Binder variants against an SDR family oxidoreductase

The surface that the binder covered on this SDR family oxidoreductase was a mix of strands, loops and short stretches of helix, with serines and threonines, hydrophobic patches and basic side chains. The binder, a 72-residue minibinder, met it mainly through helices and a connecting loop. All structures and outcomes were computed, not measured, with each mutation's effect inferred from how a predicted interface scored.

Target sequence: MNKTIGILGCGWLGFPLAQRLVAEGYTVKGTTTSASKMQDLQDEGITPFQISLSENGIHGPINEFLAGLETLIINVPPGLRSNPSESYVRKMEHLLEALTTSDVSHVLFVSSTSVYGNADGELTEDAPLMPNTESGRQLAACENLFRNSKAFAVTIIRFGGLIGPDRHPVTMLSGREGLNNGHHPINLIHLEDCIHMIWTILNNSYWGETFNGVYPHHPEKQIYYFEEAQKRGLPAPSYQREPSSNSGKLVRSTNFLNKGHSFTTSVVS

Starting binder: MDFEFDEDLYNRLQGESAPEIADVLFQYLVDAYDADDFDFFDDLKHAASLLESDDAEGLLSFMKALFGSSFR

Residues named below with numbers up to 72 belong to the binder, and higher numbers to the target. Each variant was built on, and compared with, the best design so far.

The first variant carried D36N, F40W and L44I. Binder D36 had paired with target G161 backbone to backbone and rested on N187, while F40 touched P169 and L44 touched M172. Predicted binding hardly changed, so the starting design stayed. W40 and I44 kept their partners, suggesting room for other hydrophobic shapes, and N36 formed a backbone hydrogen bond to S112 instead.

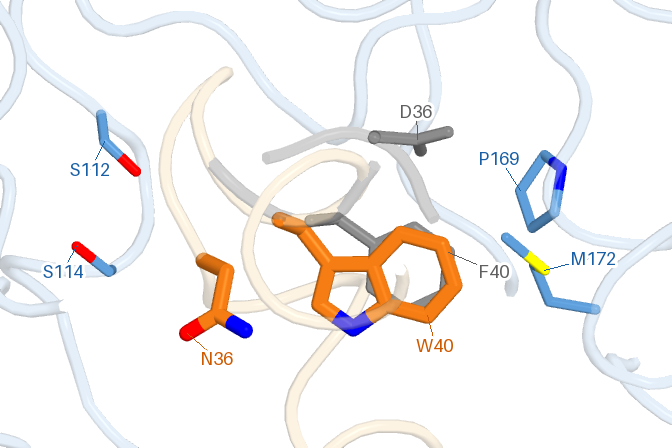
D36N and F40W near target S112, S114, P169 and M172, with the old binder overlaid on the new pose, old side chains gray, new ones orange and target residues blue. Here and below, any dashes link polar atoms that lie close in one sampled model; a bond that most other predictions lack is treated as absent in the text.

F38K and R72Q replaced a ring lying against target S112 and L162, and an arginine that paired with E134 but sat near the positive R137. This variant was predicted to bind more tightly and was carried forward. K38 retained the ring's partners and reached V110, while Q72 made no lasting contact. Lysine's flexible hydrocarbon stem may have fitted better, or removing the repulsion may have helped.

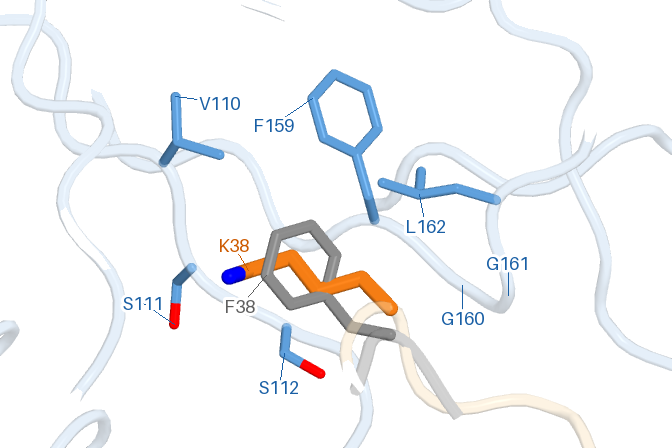
F38K among target V110, S112, F159 and L162.

Next came D36F and F40M. D36 now also hydrogen-bonded to target N187, and F40 lay across P169 and L173. The pair was expected to hurt and was dropped. The binder shifted, F36 lost the bonds to G161 and N187, and M40 found no stable partner. A phenyl ring probably suited the polar site at 36 poorly, though the lost packing at 40 could also have mattered.

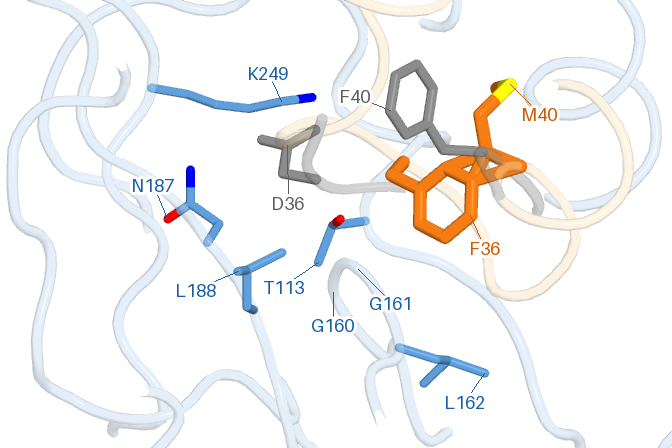
D36F and F40M with target G161, L162, N187 and K249.

D37S and L66Q changed a loop residue touching target S114 and a helix 4 leucine that contacted L80 and bonded to E134 through its backbone. The result was superior by the score and became the best design so far. S37 stayed on S114. Q66 traded L80 for T133 and added hydrogen bonds to S135 and the E134–S135 backbone. An amide plausibly suited these polar groups, although S37 may have contributed.

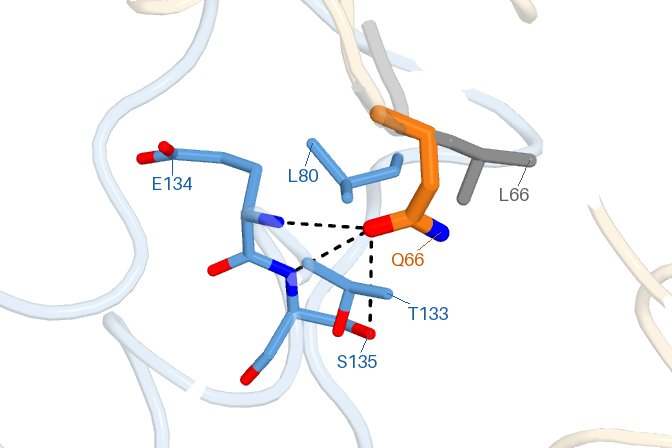
L66Q beside target L80, T133, E134 and S135.

D36Q, F40Q and Q66I altered the aspartate that bonded to target G161, N187 and now K221, the ring on P169 and L173, and the glutamine beside S135. Predicted binding was far weaker, and the variant was discarded. In a shifted pose, Q36 only grazed S112–S114, Q40 had no consistent contact, and I66 kept just the backbone bond to E134. Losing several anchors together was the likely cause.

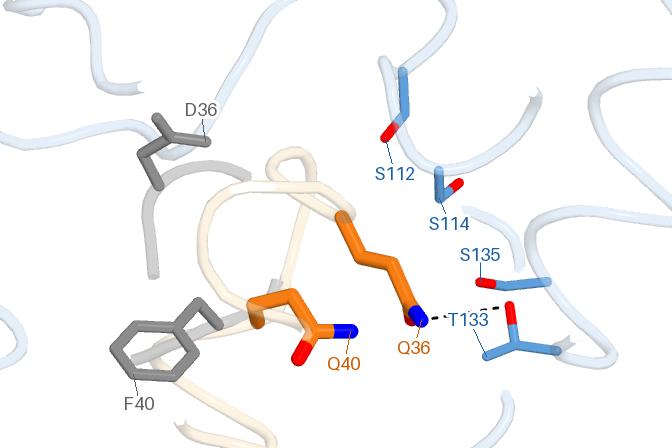
D36Q and F40Q near target S112, S114, T133 and S135, with the old binder overlaid on the new pose.

In another variant, F3M and A35E were combined. F3 had brushed target N118 and N132, and A35 had touched L173 with its backbone bonded to Y225. It proved inferior by the score and was not kept. M3 had no regular partner. E35 gained a salt bridge to K221, but neighboring D34 lost H184 and Y33 lost S114, so the longer side chain may have displaced the loop.

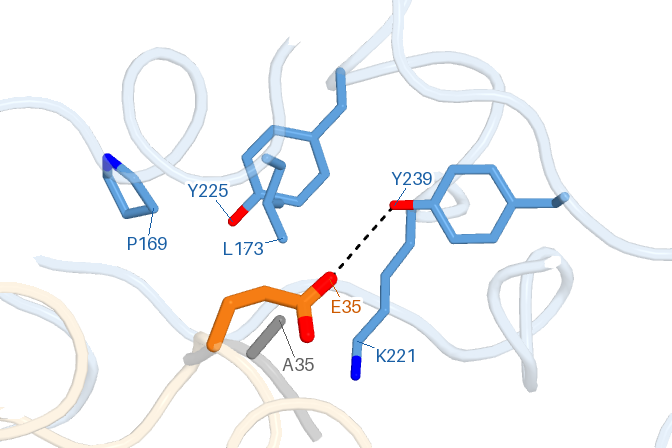
A35E near target L173, K221 and Y225.

A35G, D39E and F41Y changed that same alanine, an aspartate that only skimmed target P77, R81 and L139, and a ring resting on R167, H168 and M172. Together they were expected to help, and all were carried forward. E39 hydrogen-bonded to S112, S114 and S135, Y41 kept the ring's contacts, and G35 made little contact. Glutamate's extra methylene probably brought its carboxylate within reach of the serines, though this mutation was not tested alone.

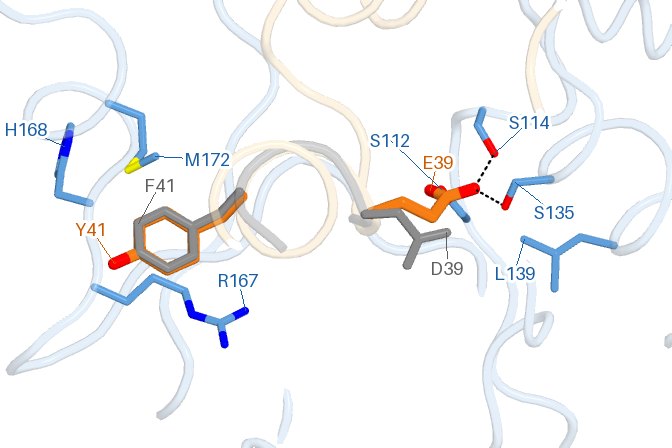
F41Y and D39E with target S112, S114, S135, R167, H168 and M172.

D31Q and Q66K followed. D31 had hydrogen-bonded to target N118 and N180, and Q66 to the E134–S135 backbone. The variant was predicted to bind much more weakly and was set aside. Q31 lost its hydrogen bonds. K66 touched L80 and still bonded to E134 and S135, but gave up T133 and some backbone bonding. Lysine's side chain cannot accept hydrogen bonds, which may have added to the loss at 31.

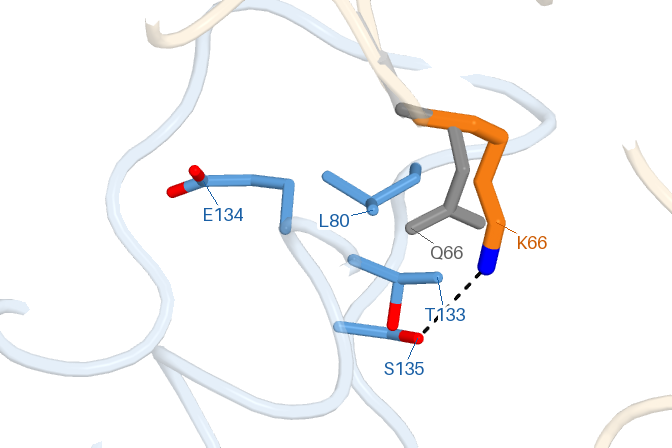
Q66K beside target L80, T133, E134 and S135.

The mutations V30A, A32L and A48P fell on helical residues. V30 had lightly touched target L173 and L179, A32 had a backbone bond to N132, and A48 grazed M172. They were expected to hurt badly and were dropped. No reliable complex was predicted, leaving no contacts to interpret. Proline may have broken helix 3, or leucine may have crowded the interface.

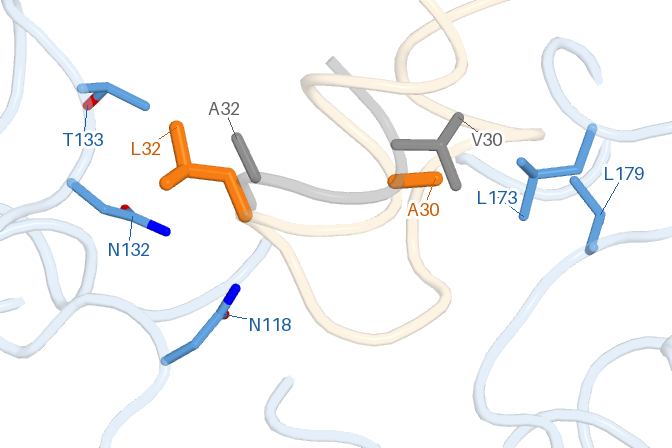
A32L and V30A overlaid on the earlier pose, near target N132, L173 and L179.

D36N and Q66K were then paired. D36 by now held target G161, N187, K221 and K249, while Q66 lay against T133–S135. This combination was far inferior by the score and was abandoned. The binder could not be placed with confidence. Asparagine cannot form salt bridges with the lysines, but it had been tolerated in the first variant, so K66 or the altered background may have mattered as much.

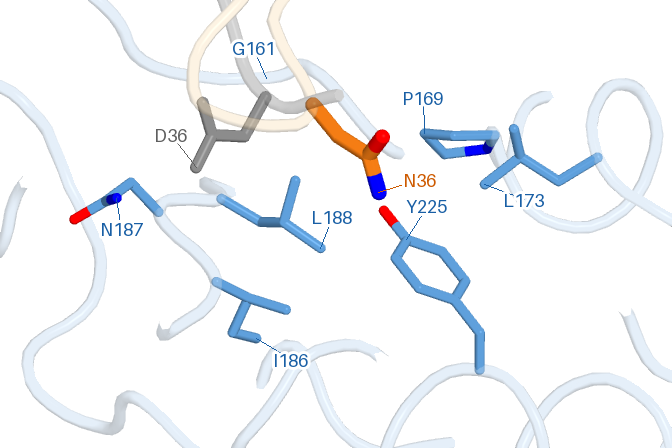
D36N overlaid on the earlier pose, near target G161, I186 and N187.

S37D, L44F and Q66E acted where the binder met target S114, M172 and T133–S135, respectively. Predicted binding was about the same, and the best design so far stood. D37 gained bonds to T113, S114 and K249, F44 extended to R176, and E66 kept glutamine's backbone bonds. Elsewhere, the binder lost contacts with N132 and H184, perhaps cancelling the gains.

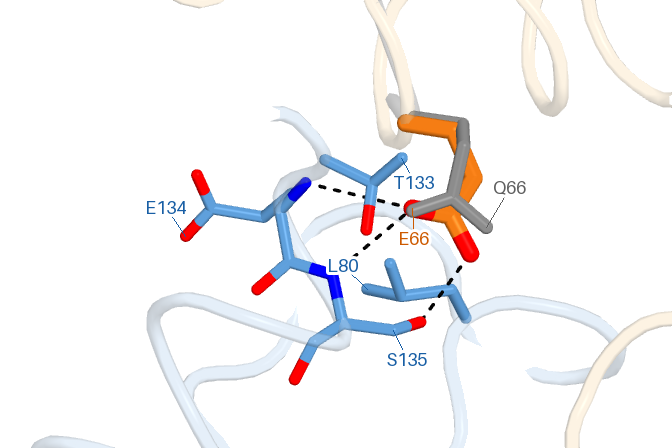
Q66E beside target L80, T133, E134 and S135.

F26P, E39L and L44K replaced a ring on target M172 and R176, the glutamate among the serines, and the leucine on M172. Much weaker binding was predicted, and none was retained. There was no dependable pose. A proline in helix 2, the loss of the serine hydrogen bonds and a charge against methionine were all plausible causes.

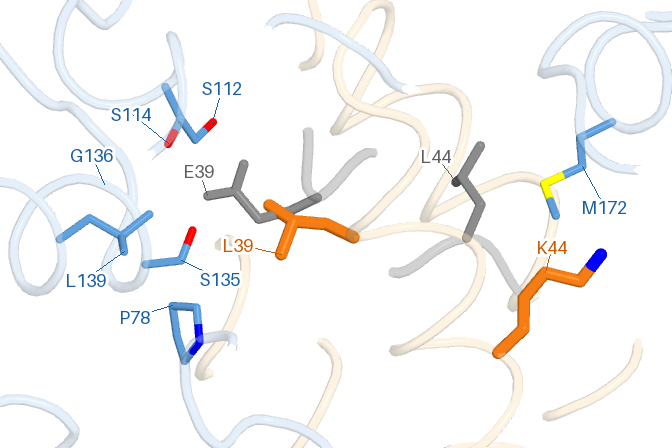
E39L and L44K with target S112, S114, S135 and M172.

With D2S, S37A and K38P, the positions changed were one with no regular target contact, one on S114, and one nestled among V110–S112, F159, G160 and L162. The score showed no real difference, so they were not adopted. S2 remained free, A37 stayed on S114, and P38 lay against S112, F159, G160 and L162. This site apparently needed packing more than it needed lysine's charge.

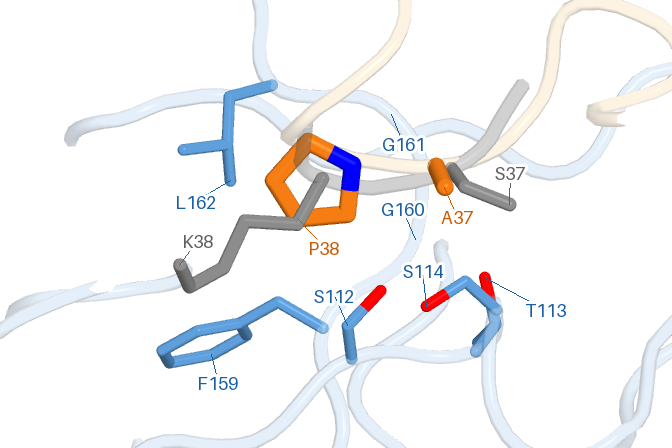
K38P and S37A near target S112, S114, F159 and L162.

Another variant introduced F3Y, A32P and F62I. F3 had leaned on target N132, A32 had bonded to it through the backbone, and F62 had covered L80 and R81. It was predicted to bind far more weakly and was discarded. No trustworthy pose emerged. Proline lacks a backbone NH and may have distorted helix 2, though the other mutations could have shared responsibility.

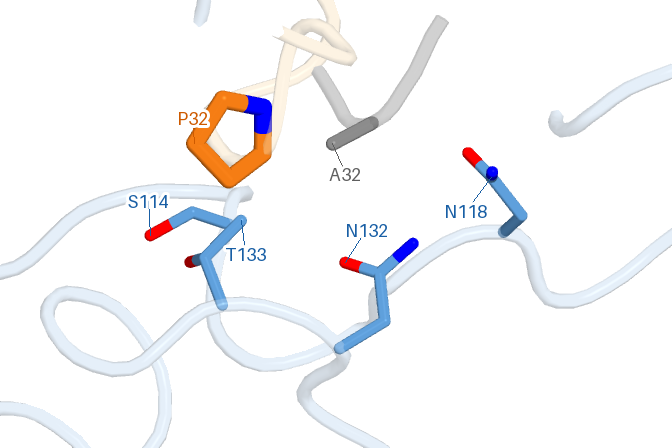
A32P overlaid on the earlier pose, near target N118, N132 and T133.

E39S and H46Y changed the serine-binding glutamate and a histidine that lay on target R81 and bonded to its backbone. The outcome was inferior by the score, and the pair was dropped. Y46 reproduced histidine's contacts, whereas S39 only brushed R81. Serine was probably too short to reach S112, S114 and S135.

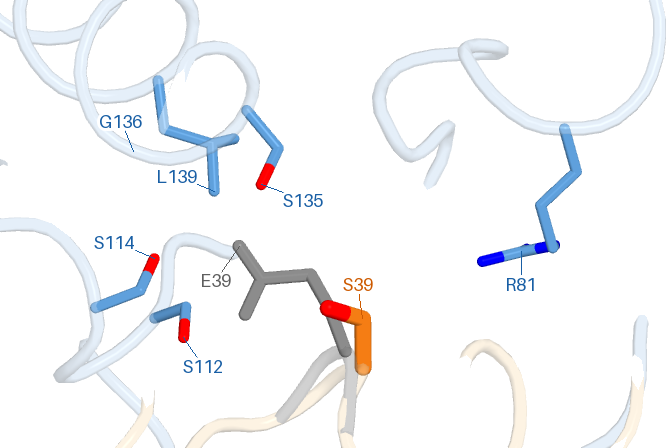
E39S near target R81, S112, S114 and S135.

The best design overall was the seventh variant, which had accumulated A35G, D37S, F38K, D39E, F41Y, L66Q and R72Q. It had a confidently modelled interface and was predicted to bind far more tightly than the starting design.

Final binder: MDFEFDEDLYNRLQGESAPEIADVLFQYLVDAYDGDSKEFYDDLKHAASLLESDDAEGLLSFMKAQFGSSFQ

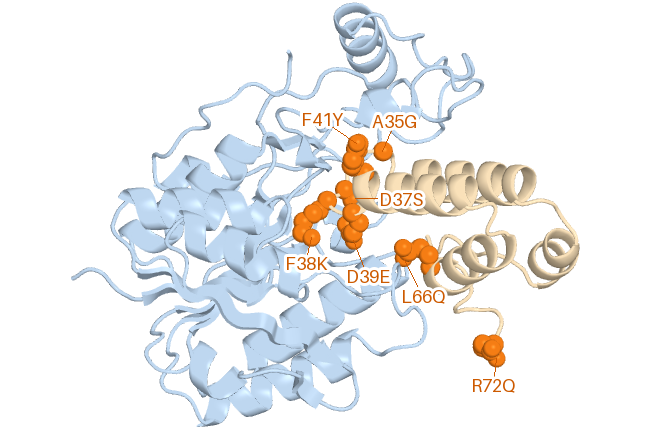
The final complex, with the target pale blue, the binder pale orange and side chains that differ from the start as orange spheres.

The predictions favored an interface centered on binder positions 36 to 41, although mutations always came in groups, so individual preferences remained inferences. Position 36 suited aspartate, facing target G161, N187, K221 and K249. Position 38 took lysine or proline against F159 and L162, and 39 suited glutamate, long enough to reach S112, S114 and S135. Rings at 40 and 41 and a hydrophobic residue at 44 covered P169, H168 and M172. Glutamine or glutamate at 66 bonded to the E134–S135 backbone. Around this core, D31 bonded to N180, and D42 and D43 paired with R167 and R81.

The predictions argued against phenylalanine or glutamine at 36, methionine or glutamine at 40, serine or leucine at 39, and lysine or isoleucine at 66. They also favored keeping 32 and 35 small and keeping proline out of the helices.